# Minibinder variants against a Sphingobacterium DUF2911 family protein

Target, a DUF2911 family protein from Sphingobacterium: MKATSILFLLTMICTLSFGQTDKSKRPSPPDSVTVTTNDGVTVEIHYSKPSLKGRQLGVDVAPAGKVWRTGANEATTFAVNKDVTIEGKKLPAGKYSLYSIPGEQQSTIIFNKSWNQWGTKYDQTQDALRVDIPNTTASTPQEQFSITVTPTGIVTLAWGEYALPFQVKADQ

Starting binder: MNELERELYEALRSIGLSDEEAKGFVKMMKKAKKAYRKGDKVGFKIAVVNLLDDFGHYEDIIKEFLKIYLSN

Structure prediction before any mutation:
Amino acid sequence: MKATSILFLLTMICTLSFGQTDKSKRPSPPDSVTVTTNDGVTVEIHYSKPSLKGRQLGVDVAPAGKVWRTGANEATTFAVNKDVTIEGKKLPAGKYSLYSIPGEQQSTIIFNKSWNQWGTKYDQTQDALRVDIPNTTASTPQEQFSITVTPTGIVTLAWGEYALPFQVKADQ
Amino acid sequence: MNELERELYEALRSIGLSDEEAKGFVKMMKKAKKAYRKGDKVGFKIAVVNLLDDFGHYEDIIKEFLKIYLSN
């Protein structure tokens, strides 16, 4: 490694005039949603909102068949205050990271026990649950990735023309 | 983390990035290099996309780092 190249790199970093980065000014700004469902589950999600910026979803970003961090920056977190079912499969009360594997007709939603990290740090050995969800079409194309939660417990991940709704219910 | 990666981390911290941000940046640079060395075009694109979605206002710096990092 050449000493001149290292010095150039360090000089470029040192000429950056940023102070502490304001998270709302990030290329993918943060957002959150908290809803208490009709059956008494409080769902709390924190995530970041990447934009398409002319890139093709499923090809350039969130490529089909690869684990996608389902957001940007820190891991998307999903917390429930009670034991729940996700599309009929049990998930204990707690806090998880949310990952996904986009597919052509279905996508996989992954709930992972390791949530307090940068979203690119995915460890499959910590998966708590995987559910397969049929892809649906968003009624309005979404330039920014968004997550919504309805009072009936439908969580929808939407970006571009794709929407991935999944049902959260209190575990009986 | 090798010497260059440690120096990058410390520089990112010194300009205000948090521990998690700086580690995230360095890890994606490492992933980009690993994918590039293996000829894994999809993995390289993913790493670059992640860098830009997270740190895109540093885009010029990311591009220059990649040029130098990959050419060594």

All structures and binding outcomes here are computed predictions, and none has been measured in an experiment.

## The binder's loop and acidic contacts

What does Tyr58→Leu do in the binder's loop, where the tyrosine rests against target Leu16? The variant is predicted to bind more tightly than the starting design and becomes the template, the design on which further substitutions are made. Leu58 only grazes target Ser17. Binder Ile61 gains contact with target Ile13, binder Ala11 and Phe65 lose theirs, and binder Ile15 leaves target Leu16. The benefit may come from this repacking more than from the leucine's own contact.

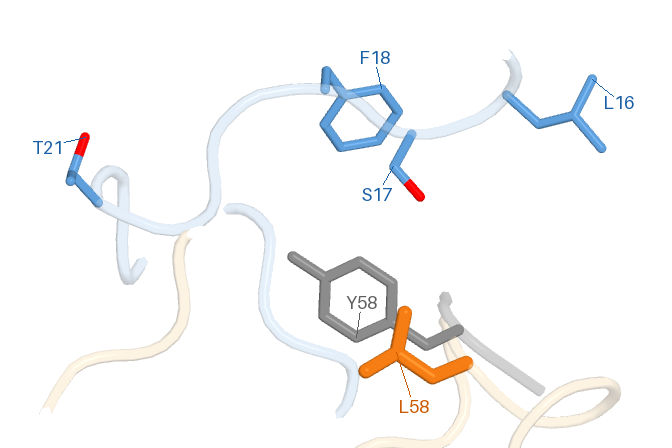
Binder Tyr58→Leu, with the old side chain in gray, the new one in orange, and target Leu16, Ser17, Phe18 and Thr21 in blue. These views use one predicted model apiece and draw its polar contacts as dashes; the discussion ignores those that don't recur across predictions.

How does Asp54→Asn affect binder helix 3? The aspartate forms a salt bridge with target Arg69 and hydrogen bonds to target Trp118 and the Asn73 backbone, lying against both residues. The substitution is expected to hurt badly, so Asp54 stays. The variant cannot be placed reliably on the target. Asparagine is nearly the same size, but it lacks the charge and swaps a hydrogen bond acceptor for a donor, which probably disrupts this network.

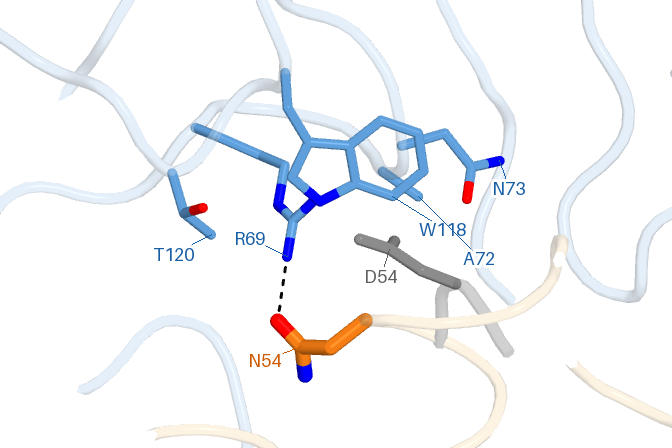
Binder Asp54→Asn beside target Arg69, Asn73 and Trp118.

What follows from Glu21→Lys in helix 2, where the glutamate pairs with target Arg26 and leans on target Trp118? Predicted binding is much weaker, and the template keeps Glu21. No dependable bound arrangement emerges. A plausible cause is repulsion between the new positive charge and target Arg26.

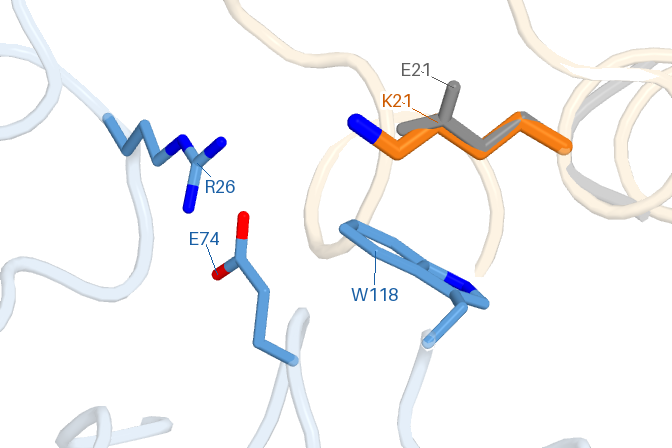
Binder Glu21→Lys near target Arg26, Glu74 and Trp118, with the old binder laid onto the new pose.

## Packing along helix 1 and around the loop

What happens with Ile15→Tyr in helix 1, where the template's isoleucine touches target Cys14? This variant is predicted to bind far more weakly and is set aside. Tyr15 lies against target Ile13, and binder Leu17 loses contact with target Gln20. The larger ring may fit poorly here, though these contacts hardly explain so large an effect.

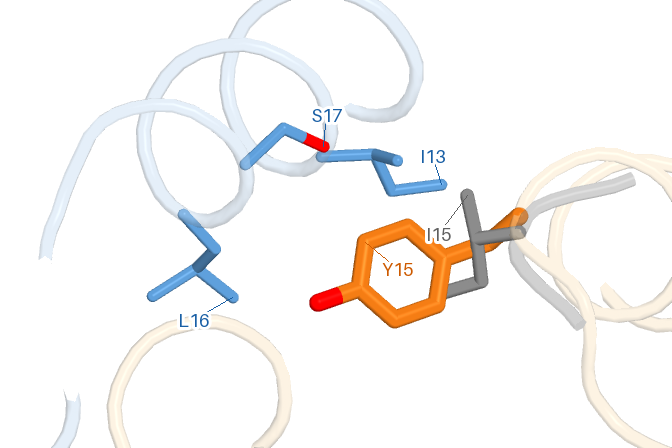
Binder Ile15→Tyr near target Ile13, Leu16 and Ser17, with the old binder superimposed on the new pose.

How does the loop respond to His57→Asn? In the template, the histidine hydrogen bonds to target Gln20 and sits against target Pro27. The change is expected to hurt severely and is not kept. The variant's position on the target is uncertain. Asparagine can still form hydrogen bonds, but it may lack the reach or packing surface that histidine offers.

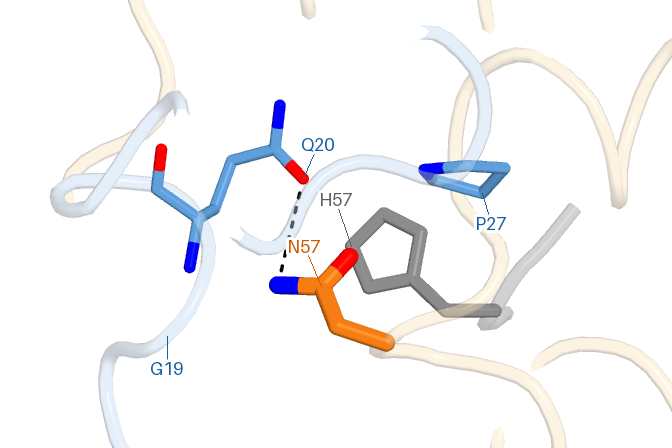
Binder His57→Asn with target Gly19, Gln20 and Pro27.

What comes of Ala11→Phe, which enlarges a helix 1 side chain that touches target Leu10? Predicted binding is about the same, and Ala11 remains. The phenylalanine meets target Leu9 and Met12 instead, apparently trading one hydrophobic contact for another of similar value.

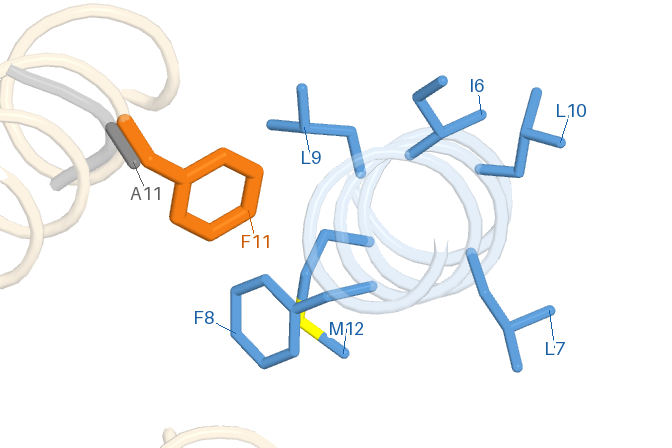
Binder Ala11→Phe among target residues including Leu9, Leu10 and Met12.

What about His57→Ser, which puts a small hydroxyl side chain where the loop meets target Gln20 and Pro27? The variant is predicted to bind much more weakly, so His57 stays. As with asparagine, there is no trustworthy pose to inspect. The two results suggest that a short polar side chain cannot supply the packing this position needs.

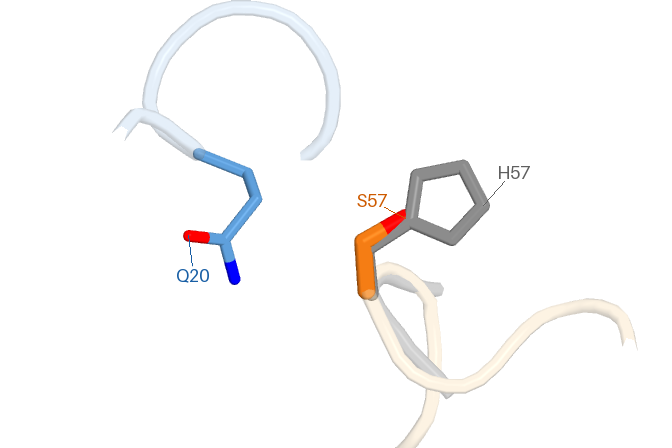
Binder His57→Ser near target Gln20, with the old binder overlaid on the new pose.

How does Phe55→Leu fare in helix 3, where the ring presses against target Trp118? It is expected to hurt greatly, and the template retains Phe55. The modelled complex is too uncertain to show new contacts. Leucine is also hydrophobic, so the loss suggests that the tryptophan needs a larger or flatter partner.

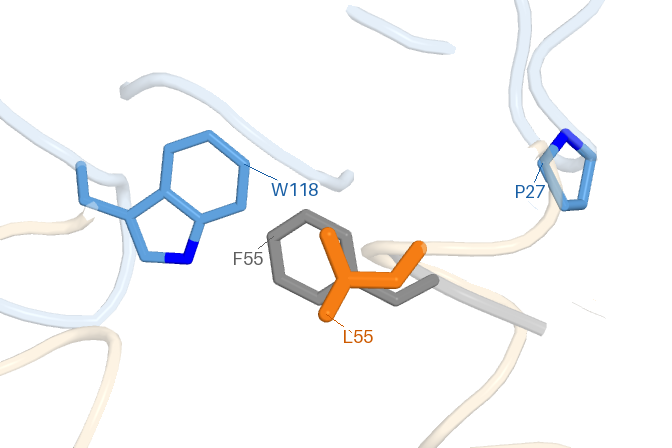
Binder Phe55→Leu beside target Pro27 and Trp118.

## The rim and the binder's C-terminus

What is the effect of Lys27→Ser in helix 2, where the lysine just brushes target Lys121? The substitution is expected to help, and it joins Leu58 in the template. Ser27 makes no lasting contact with the target, and binder Leu17 parts from target Gln20. With no new contact to account for the gain, relief of repulsion between the lysines is a reasonable guess.

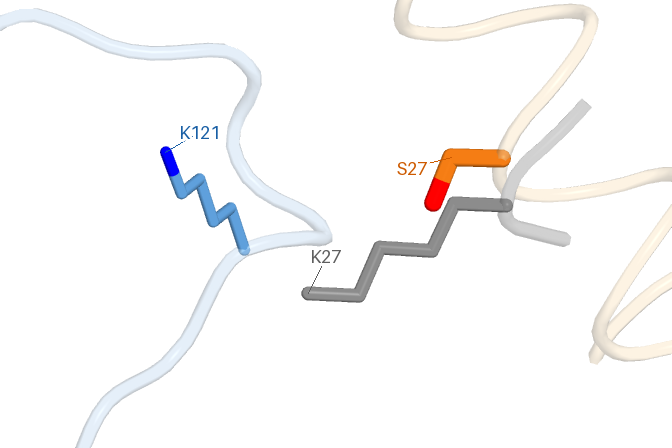
Binder Lys27→Ser with target Lys121.

What does Lys45→Tyr do in helix 3, where the lysine lies along target Asp60 and forms a salt bridge with it? Predicted binding hardly moves, and Lys45 is retained. The tyrosine also rests on that aspartate and hydrogen bonds to it, which may make up for the lost charge pair.

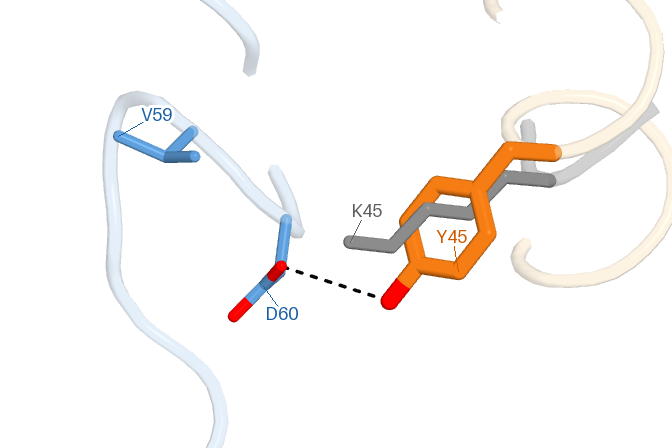
Binder Lys45→Tyr next to target Val59 and Asp60.

How does Asn72→Leu play out at the binder's C-terminus, which has no stable contact with the target? It is expected to make little difference and is not carried forward. Leu72 reaches target Lys2, while binder Glu7 gains contact with target Leu10 and binder Asp53 with target Pro50. A chain end is often mobile, so contacts made there may be worth little.

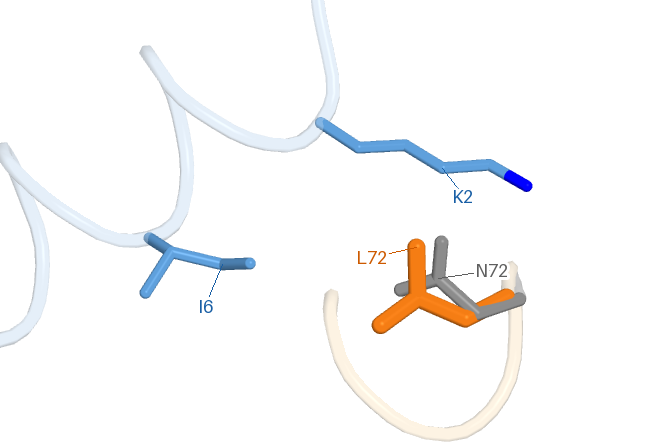
Binder Asn72→Leu with target Lys2 and Ile6.

## Across helices 2, 3 and 4

What happens when Glu21→Val/His57→Leu/Ile68→Ser are made together? In the template, Glu21 pairs with target Arg26 and touches Trp118, binder His57 rests on target Gln20 and Pro27, and binder Ile68 in helix 4 skims target Ser5. The variant is predicted to bind about as tightly as the template, which stays as it is.

The binder shifts on the target. Val21 keeps contact with target Trp118, Leu57 meets target Leu9, and Ser68 lightly touches target Met1, Lys2 and Ser5. Binder Ile61 also picks up target Phe8. Hydrophobic packing in the new pose may offset the loss of the histidine and the salt bridge, but the effects of the substitutions cannot be separated.

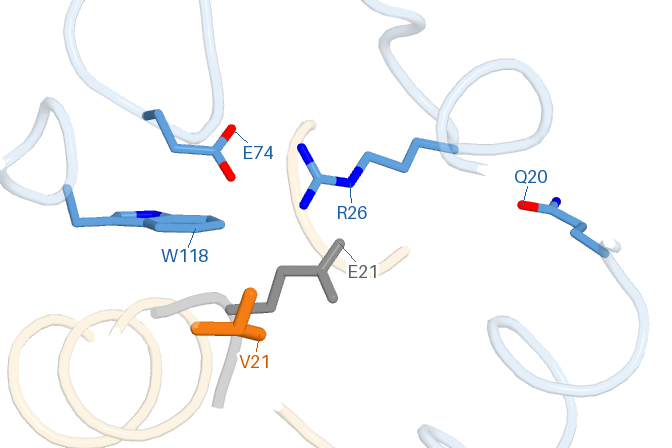
Binder Glu21→Val with target Gln20, Arg26, Glu74 and Trp118.

What results from Asn50→Gln in helix 3? The asparagine lies against target Arg69 and Thr120 and holds the arginine through both backbone and side-chain hydrogen bonding. Predicted binding is essentially unchanged, so Asn50 stays. Gln50 keeps the backbone hydrogen bond and the packing with target Arg69, which suggests that the contacts it gives up matter less.

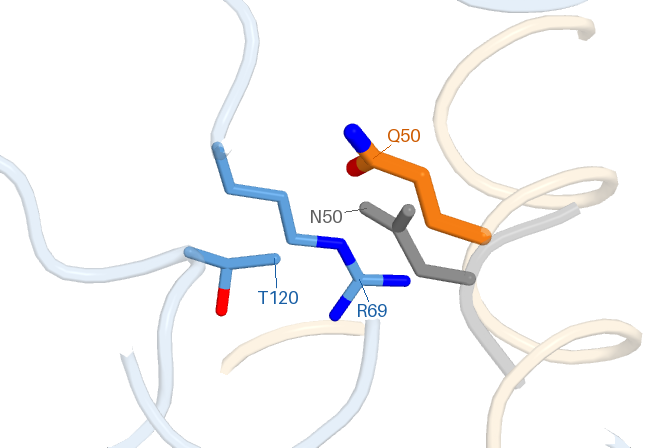
Binder Asn50→Gln beside target Arg69 and Thr120.

How does Leu8→Met/Lys31→Leu/Gly43→Asp compare with the template? Lys31 in helix 2 hydrogen bonds to the backbone of target Thr120, while neither Leu8 in helix 1 nor Gly43 in helix 3 has a persistent partner on the target. The variant is predicted to bind more tightly, and all three substitutions enter the template.

Asp43 forms a salt bridge with target Lys66, Leu31 only grazes target Thr120, and Met8 remains unengaged. The new charge pair is a plausible contributor, as is the removal of a positive charge from a surface facing basic target residues. No variant isolates these substitutions, so the credit belongs to the set.

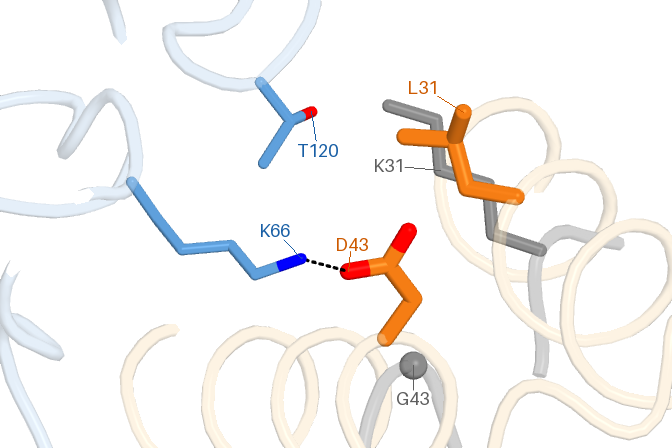
Binder Lys31→Leu/Gly43→Asp with target Lys66 and Thr120.

What does Glu21→Tyr do to the helix 2 contact with target Arg26 and Trp118? It is expected neither to help nor to hurt appreciably, and Glu21 stays. Tyr21 gives up the salt bridge but lies against both target residues. Alongside the valine and lysine variants, this suggests that neutral packing can stand in for the negative charge, whereas a positive charge is poorly tolerated.

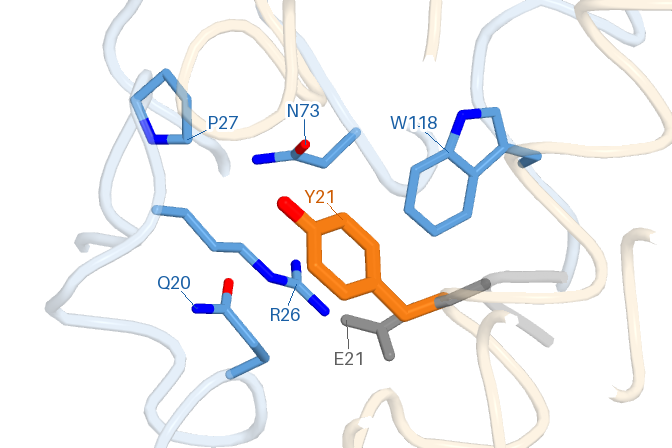
Binder Glu21→Tyr among target residues including Arg26, Pro27 and Trp118.

## The whole interface

The highest-ranked design carries Leu8→Met/Lys27→Ser/Lys31→Leu/Gly43→Asp/Tyr58→Leu. It is predicted to bind far more tightly than the starting binder, and its interface is modelled with confidence.

Its sequence: MNELEREMYEALRSIGLSDEEAKGFVSMMKLAKKAYRKGDKVDFKIAVVNLLDDFGHLEDIIKEFLKIYLSN

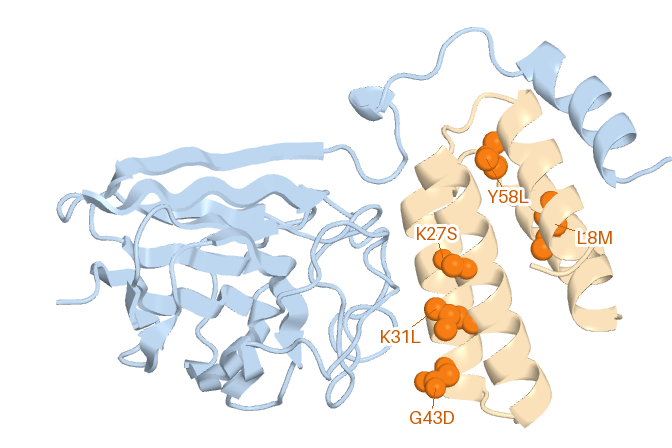
The final complex, with the target in pale blue, the binder in pale orange, and side chains that differ from the start as orange spheres.

The predictions favor a binder anchored by helix 3 and the following loop. Position 54 calls for aspartate to engage target Arg69, Asn73 and Trp118, and position 55 for an aromatic ring against that tryptophan. Position 57 is well served by histidine on target Pro27. Leucine is tolerated there in a shifted pose, but is seen only alongside other substitutions.

Around this core, the predictions favor complementary charges. Binder Glu21, Asp43 and Asp53 pair with target Arg26, Lys66 and Arg55, respectively, and binder Lys45 pairs with target Asp60. There is some freedom, since tyrosine at 21 or 45 and glutamine at 50 do about as well. Serine is preferred to lysine at 27, and leucine to tyrosine at 58.

The predictions argue against lysine at binder position 21, tyrosine at 15, asparagine at 54, leucine at 55 and short polar side chains at 57. Extra hydrophobic contact at 11 or 72 brings no expected gain.